# Fitting a minibinder to a DUF6877 protein

How does a small protein cover a greasy patch when charged side chains run all along its border? That was the problem posed by this site on a DUF6877 domain-containing protein from Limosilactobacillus. Every structure and outcome you will meet here was computed, and none was measured in an assay.

The target's sequence: MKDGTKRLRELMEEYDFPLEAIDDILYRLGLHFLSGGQPTDDYVWMQVRYFENLVKFGKVARKEKVK

The starting binder, a helical protein of 90 residues: NEKEEVKKFFLKKLLIEYLEFQKEVDVKLGPEQKKIARKEGYNILKSINKRFNEVMKDKSIKTKEERLKKARELLKEIKEKFEKALKELN

Folding the sequences together gives this model.
Amino acid sequence: MKDGTKRLRELMEEYDFPLEAIDDILYRLGLHFLSGGQPTDDYVWMQVRYFENLVKFGKVARKEKVK
Amino acid sequence: NEKEEVKKFFLKKLLIEYLEFQKEVDVKLGPEQKKIARKEGYNILKSINKRFNEVMKDKSIKTKEERLKKARELLKEIKEKFEKALKELN
């Protein structure tokens, strides 16, 4: 099983997600791990899909590097 | 607004540290130690987040740069606490 938290970190590195989305994920995954959840569980991948949908529907911008 | 920028910076970094901690718990610790680490990790997370909220409400902290400095200190502290917990339980 692949580690869904790695994909979440990659997405946060590439895109500038809104505060509300980051807060939602922190709350959800805080409780997930507290209750015995694992980084490879489908629930973590559901959060990945949540972030990917925000990107797909234009709710976030790709980060720009300053020269 | 400047406060939202600081909150986003902090929560993003906090989430990253927490996810890395939980990956290490999953990979390194046996079943009994995982149970302890999950509880301790959540308590550390909530404590640090609570202290960040106090920074954002503190009237004596006036500038974005001061808030960012305090946020970075809290992020260093949570990283150190997670590392210590893993070392002691591994």
């Amino acid at each position: 099983m692949k580690d869904g938290t790695k994909r979440l970190r990659e997405l946060m590195e590439e895109y500038d997600f809104p505060l509300e989305a980051i807060d939602d994920i922190l709350y959800r995954l805080g409780l997930h791990f507290l209750s015995g959840g694992q980084p490879t569980d489908d629930y973590v991948w559901m959060q990945v899909r949540y972030f990917e949908n925000l990107v797909k529907f234009g709710k976030v911008a790709r980060k720009e590097k300053v020269k | 607004n400047e406060k939202e920028e600081v909150k986003k910076f902090f929560l993003k970094k906090l989430l990253i540290e927490y996810l890395e901690f939980q990956k290490e718990v999953d990979v390194k610790l046996g079943p009994e130690q995982k149970k302890i680490a999950r509880k301790e990790g959540y308590n550390i997370l909530k404590s640090i987040n609570k202290r960040f909220n106090e920074v954002m409400k503190d009237k004596s902290i006036k500038t974005k740069e001061e808030r960012l400095k305090k946020a970075r200190e809290l992020l260093k502290e949570i990283k150190e606490k997670f590392e210590k917990a893993l070392k002691e339980l591994n």

The binder's first helix lay along the site, with Leu11 on target Leu19 and Asp23, Leu15 on target Met12, Ile25 and Leu26, and Tyr18 on target Gly30 and Phe33. Its second helix added Arg38, Tyr42 and Leu45. All mutations were in the binder, and each design was compared with its parent, the best design up to that point.

## Leucine 11 to lysine, aspartate 26 to glutamate

These mutations were computed to be neutral, so the parent stayed. Lys11 kept the leucine's contacts with target Leu19 and Asp23 and formed a salt bridge to the aspartate, as lysine's long stem and charged tip allow. Glu26 reached target Gln38 as well as Pro39. The added contacts brought no predicted gain.

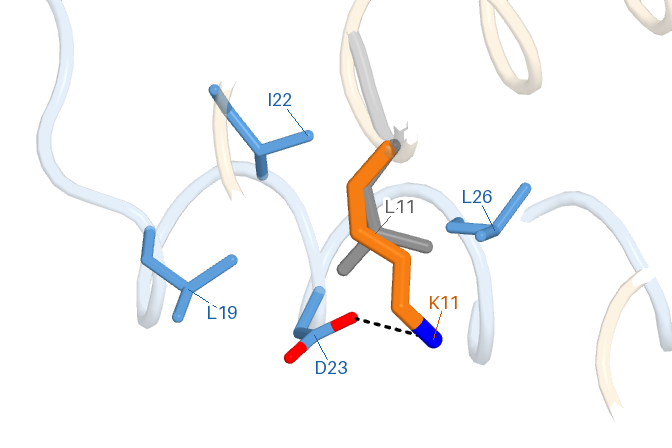
Leucine 11 to lysine near target Leu19 and Asp23, with the old side chain gray, the new one orange and target residues blue. In every panel, a dashed line is a polar contact in that particular model; a bond that most other predictions lack is treated as absent in the text.

## Leucine 11 to histidine, leucine 15 to tryptophan

This pair was computed to be strongly unfavorable and was dropped. The model could no longer place the binder reliably. Leu15 had sat among target Met12, Ile25 and Leu26, where tryptophan may simply have been too large, though histidine could share the blame.

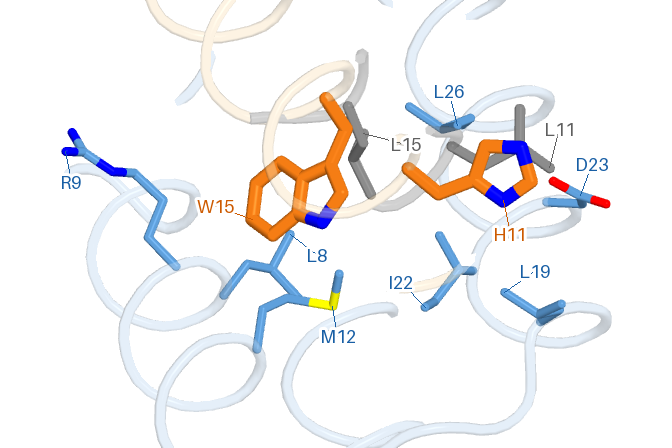
Leucine 15 to tryptophan and leucine 11 to histidine near target Met12, Leu19 and Leu26.

## Glutamate 20 to lysine, glutamine 22 to proline, aspartate 26 to histidine

Together these were computed to be very unfavorable, with no dependable pose, and were discarded. The old residues had met target Arg9, Phe33 and Pro39, respectively. My first suspect is proline, which lacks the backbone hydrogen that a helix needs.

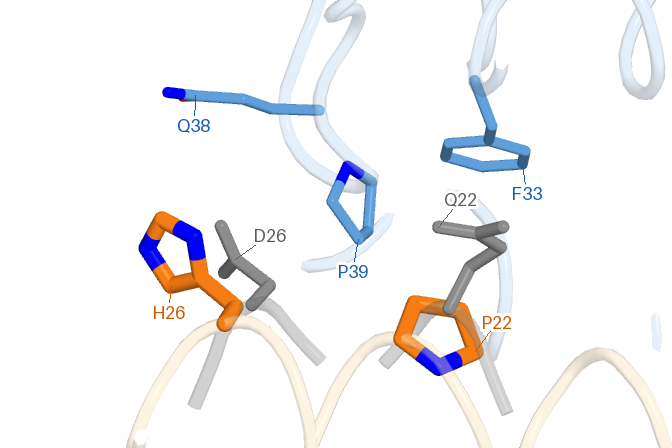
Glutamine 22 to proline and aspartate 26 to histidine, laid onto the parent's pose near target Phe33 and Pro39.

## Leucine 14 to alanine, tyrosine 42 to glutamate

The result was computed to be sharply unfavorable, and the parent stood. No convincing complex emerged. Leu14 had only grazed target Leu26, but Tyr42 had covered target Gly30, Leu31 and Leu34, a nonpolar surface with little to offer a carboxylate.

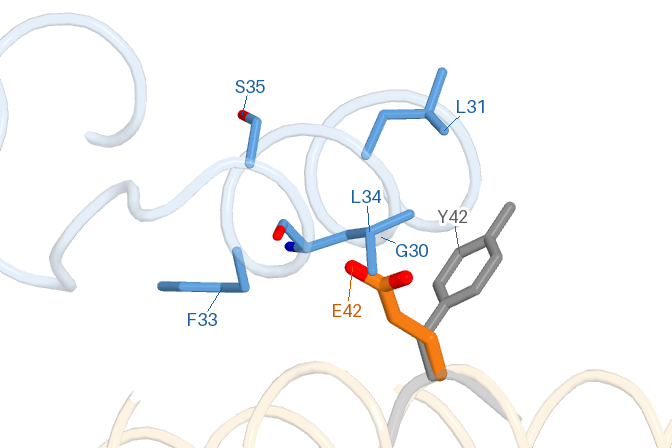
Tyrosine 42 to glutamate, laid onto the parent's pose near target Gly30, Leu31 and Leu34.

## Glutamate 20 to lysine, asparagine 49 to glutamine

This design was computed to be favorable and became the parent. Notice that it gave up a salt bridge: Glu20 had paired with target Arg9, whereas Lys20 merely rested against it. Gln49 brushed target Leu26, which the shorter asparagine had not steadily reached. These contacts do not explain the gain, and neither mutation can claim it alone.

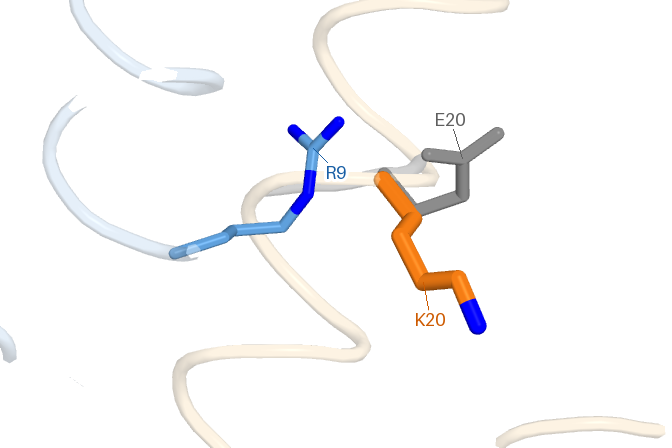
Glutamate 20 to lysine beside target Arg9.

## Glutamate 4 to arginine, isoleucine 16 to lysine, lysine 23 to serine

The trio was computed to be favorable, and all three were carried forward. Glu4 had scarcely met target Leu19, but Arg4 lay against it and paired with target Glu20. Lys16 replaced glancing contacts with packing on target Met12 and a salt bridge to Glu13, despite approaching target Lys63. Ser23 hydrogen-bonded to target Asp3, where Lys23 had made a salt bridge in the parent.

Elsewhere, binder Leu15 gained target Ile22 and Lys8 bonded to the backbone of target Phe17, while binder Lys12 and Tyr18 lost backbone hydrogen bonds. A better match to the acidic border may have helped, but no mutation was isolated.

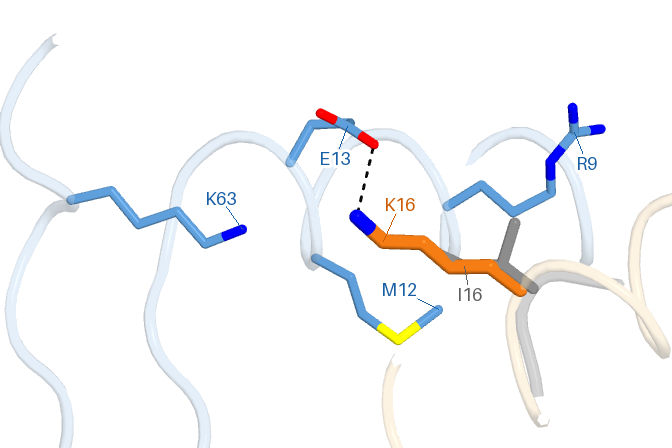
Isoleucine 16 to lysine among target Arg9, Met12, Glu13 and Lys63.

## Aspartate 26 to methionine, tyrosine 42 to methionine

Here the effect was computed to be neutral, and neither mutation was kept. Met26 spread from target Pro39 to Asp3 and Thr40. Met42 lost target Leu31 but held Gly30 and Leu34, suggesting that a nonpolar chain could stand in for the ring.

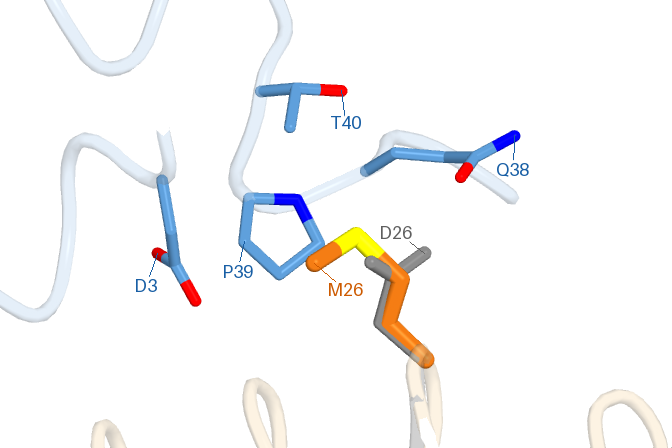
Aspartate 26 to methionine near target Asp3, Pro39 and Thr40.

## Lysine 16 to isoleucine, arginine 67 to leucine

Computed to be neither favorable nor unfavorable, this design left the parent in place. Ile16 lost the salt bridge to target Glu13 but escaped target Lys63 and lay against Arg9 and Met12, perhaps an even trade. Position 67, in the third helix, had no steady target contact either way.

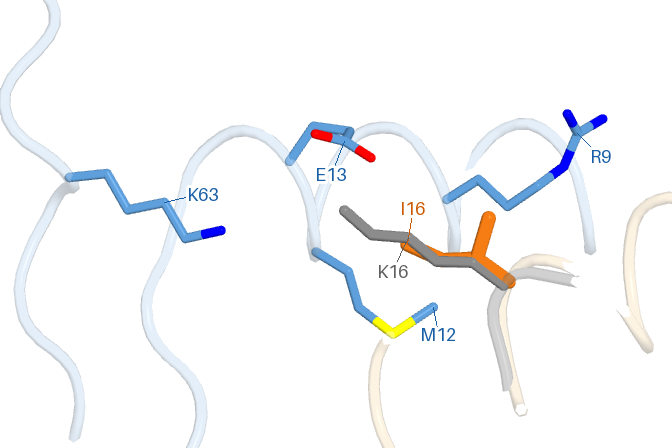
Lysine 16 to isoleucine near target Met12 and Glu13.

## Glutamine 22 to methionine, asparagine 53 to aspartate

These mutations were computed to make little difference and were left behind. Met22 leaned on target Phe33 just as glutamine had, so greater hydrophobicity apparently added little. Position 53 stayed clear of the target.

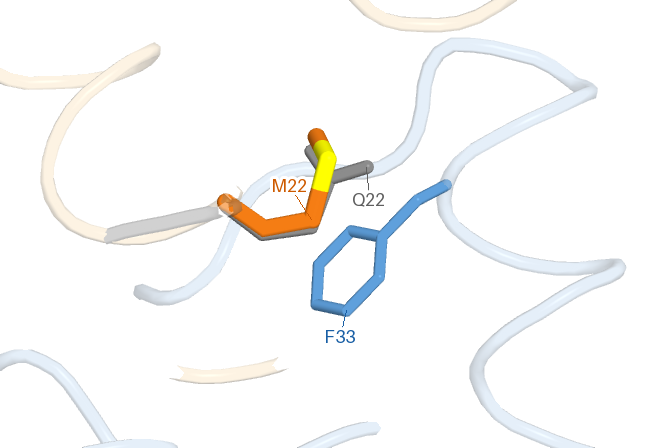
Glutamine 22 to methionine beside target Phe33.

## Lysine 12 to methionine, lysine 20 to arginine, arginine 38 to leucine

The combination was computed to be neutral and was not adopted. Binder Met12 kept target Ile22 and removed a like-charge approach to target Lys63, while Arg20 introduced one with target Arg9. Leu38 held target Gly36 but lost Phe33. Gains and losses may have cancelled.

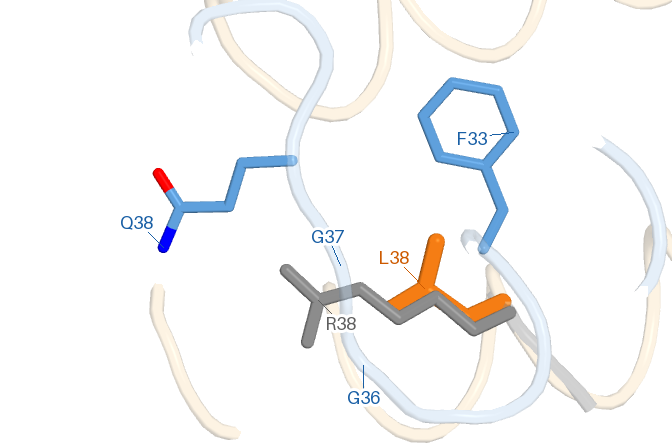
Arginine 38 to leucine near target Phe33 and Gly36.

## Lysine 12 to arginine, tyrosine 18 to lysine, lysine 20 to leucine

This set was computed to be strongly unfavorable and was abandoned, with the binder's position left uncertain. The lysines had rested on target Ile22 and Arg9. Tyr18 had covered target Gly30 and Phe33, so putting a charge there was a plausible cause, though not an isolated one.

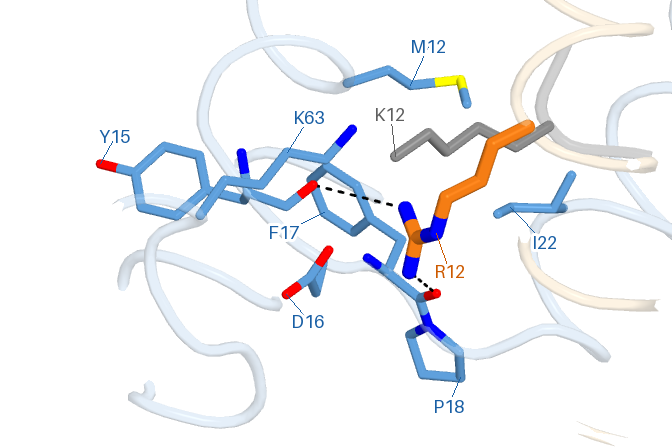
Lysine 12 to arginine near target Met12, Ile22 and Lys63.

## Lysine 16 to isoleucine, aspartate 26 to histidine, glutamate 88 to alanine

The outcome was computed to be neutral, and the parent remained. Ile16 again traded its charged neighbors for packing on target Arg9 and Met12. His26 touched target Gln38, Pro39 and Thr40, and position 88 made no steady contact. With both His26 and Lys20 now tolerated, proline looked still more likely to have caused that earlier collapse.

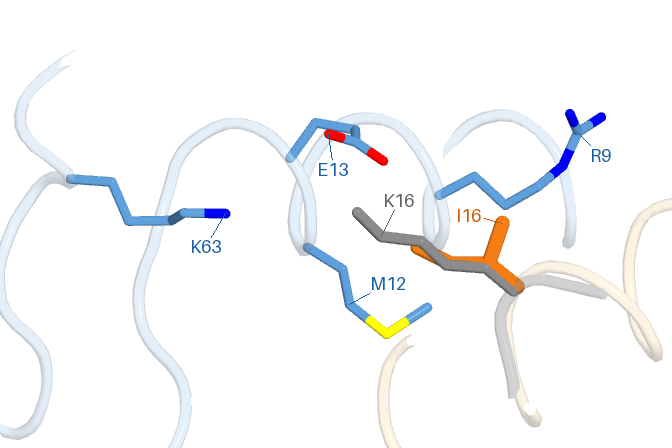
Lysine 16 to isoleucine near target Arg9 and Met12.

## Leucine 14 to phenylalanine, tyrosine 18 to tryptophan

These larger rings were computed to be very unfavorable and were rejected. Yet Phe14 settled onto target Leu26, which leucine had only grazed, and Trp18 retained target Gly30 and Phe33. Binder Leu11 did lose target Asp23. The extra bulk may have disturbed the helix's seating, but the contacts hardly account for so large a drop.

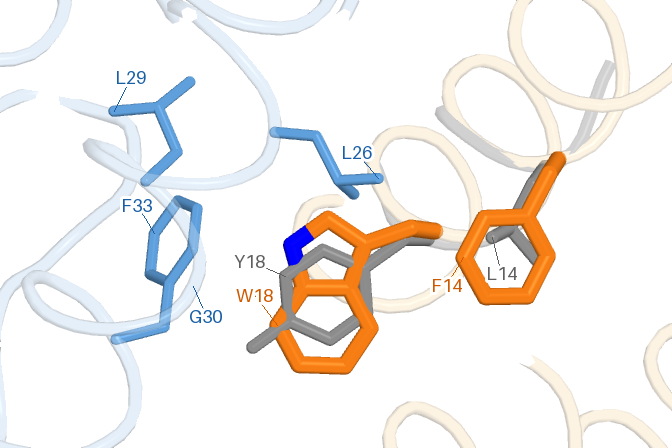
Tyrosine 18 to tryptophan and leucine 14 to phenylalanine near target Leu26, Gly30 and Phe33.

## Lysine 8 to alanine, leucine 14 to alanine

Trimming both side chains was computed to be neutral, so the parent continued. Ala8 still touched target Leu19 but lost the salt bridge to target Asp16 and the hydrogen bond to the Phe17 backbone. Look at binder Lys12, though: it took over both, which probably cushioned the loss. Ala14 had no steady target contact, and its tolerance here pointed to Glu42 as the earlier culprit.

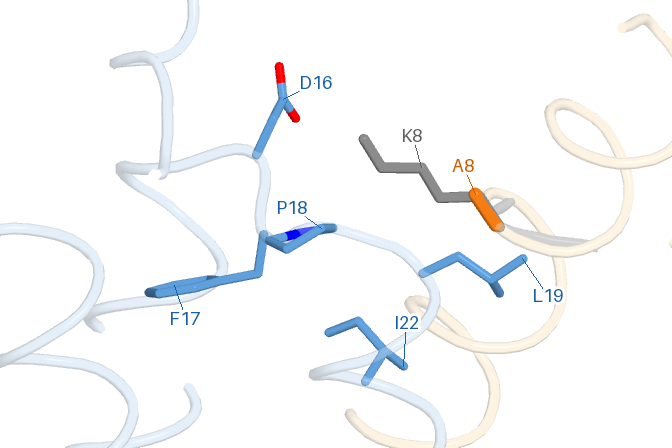
Lysine 8 to alanine near target Asp16, Phe17 and Leu19.

## Lysine 16 to isoleucine, glutamine 22 to methionine

This pairing was computed to leave things about level and was not kept. Ile16 held target Met12 without the bridge to Glu13, and Met22 stayed on target Phe33. Combining two previously tolerated nonpolar residues produced no predicted benefit.

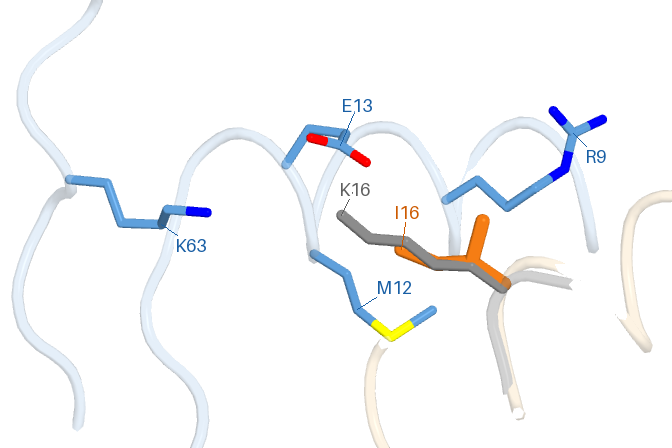
Lysine 16 to isoleucine beside target Met12 and Glu13.

## Asparagine 1 to serine, lysine 16 to isoleucine, isoleucine 78 to leucine

The effect was computed to be neutral, and nothing was carried forward. Positions 1 and 78 had no steady target contacts, and Ile16 lay on target Arg9 and Met12. Since restoring isoleucine repeatedly cost little, the earlier gain probably owed more to Arg4 or Ser23 than to Lys16.

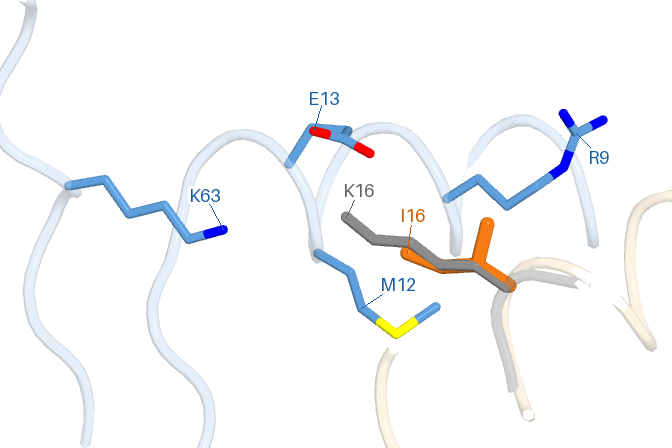
Lysine 16 to isoleucine among target Arg9, Met12, Glu13 and Lys63.

## Tyrosine 18 to methionine, aspartate 26 to arginine, glutamine 49 to glutamate

These three were computed to be neutral overall, leaving the parent unchanged. Met18 kept target Phe33 and exchanged Gly30 for Leu29, so a ring seemed dispensable. Arg26 reversed the charge yet stayed on target Pro39, adding Thr40. Glu49, like glutamine, only skimmed target Leu26.

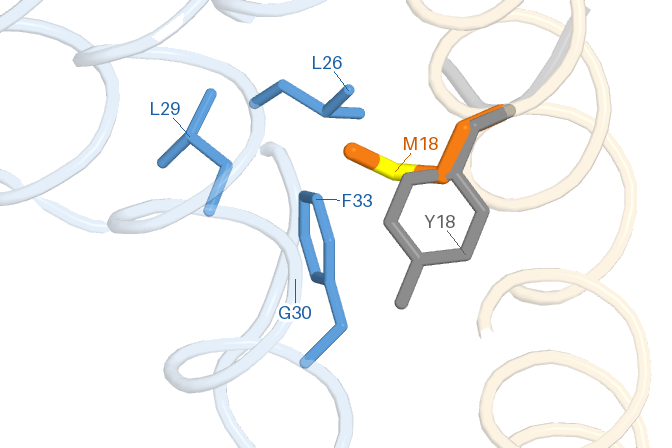
Tyrosine 18 to methionine near target Leu29, Gly30 and Phe33.

## Lysine 12 to arginine, aspartate 26 to histidine, valine 27 to threonine

This design was computed to be on a par with the parent, which was retained. Arg12 stayed on target Ile22 and near Lys63, adding a hydrogen bond to the backbone of target Met12. His26 touched target Pro39 and Thr40, while position 27 had no steady partner. Arg12's earlier failure therefore more likely came from Lys18 or Leu20.

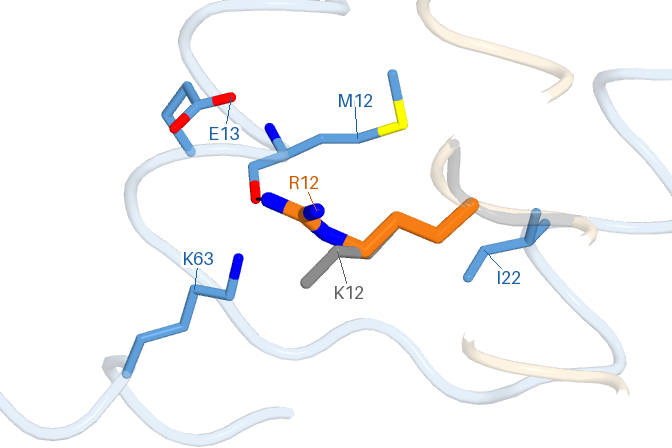
Lysine 12 to arginine near target Met12, Ile22 and Lys63.

## Glutamine 22 to valine, aspartate 26 to glutamate

The pair was computed to be neutral and was not taken up. Val22 touched target Pro39 as well as Phe33, and Glu26 stayed on Pro39. Binder Arg38 left target Phe33 and hydrogen-bonded to the backbone of target Gly36 and Gly37, a rearrangement without predicted advantage.

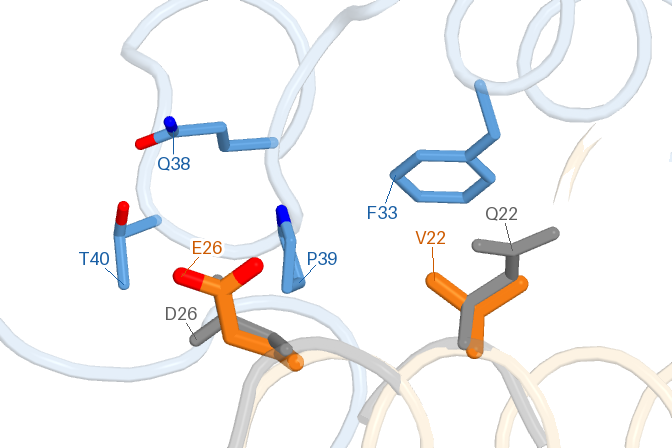
Glutamine 22 to valine and aspartate 26 to glutamate near target Phe33 and Pro39.

## What this target asks of a binder

The best design carried Arg4, Lys16, Lys20, Ser23 and Gln49. It was computed to be far more favorable than the start, with a confidently predicted interface.

Its sequence: NEKREVKKFFLKKLLKEYLKFQSEVDVKLGPEQKKIARKEGYNILKSIQKRFNEVMKDKSIKTKEERLKKARELLKEIKEKFEKALKELN

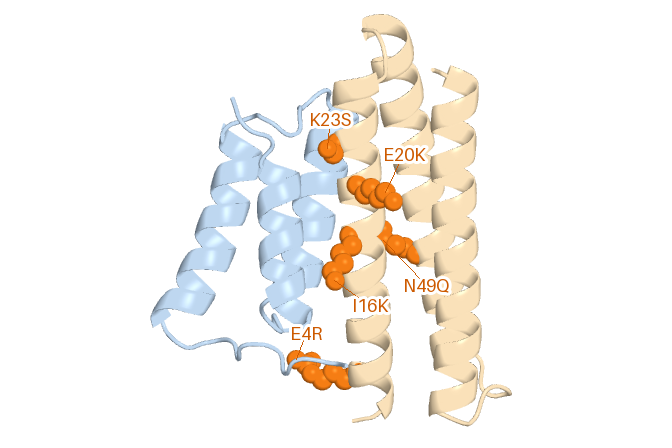
The whole final complex, with the target pale blue, the binder pale orange and side chains that differ from the start as orange spheres.

So what should you take away? The predictions favored a core of moderately sized nonpolar side chains. Binder Leu15 lay among target Met12, Ile22, Ile25 and Leu26, supported by Leu11 and by binder Leu19 and Leu45, the last two never varied. Tyrosine or methionine suited positions 18 and 42, over the surface from target Gly30 to Leu34.

Around that core, the predictions favored the design with Arg4 by target Glu20, Lys20 against target Arg9 and Ser23 by target Asp3, with binder Lys8 or Lys12 serving target Asp16. Positions 16 and 26 accepted varied chemistry, as did 22 apart from proline, and extra contacts there brought no clear predicted reward.

The predictions argued against larger rings at 14, 15 and 18, charges at 18 and 42, and proline within the first helix, although each warning came from mutations made in combination.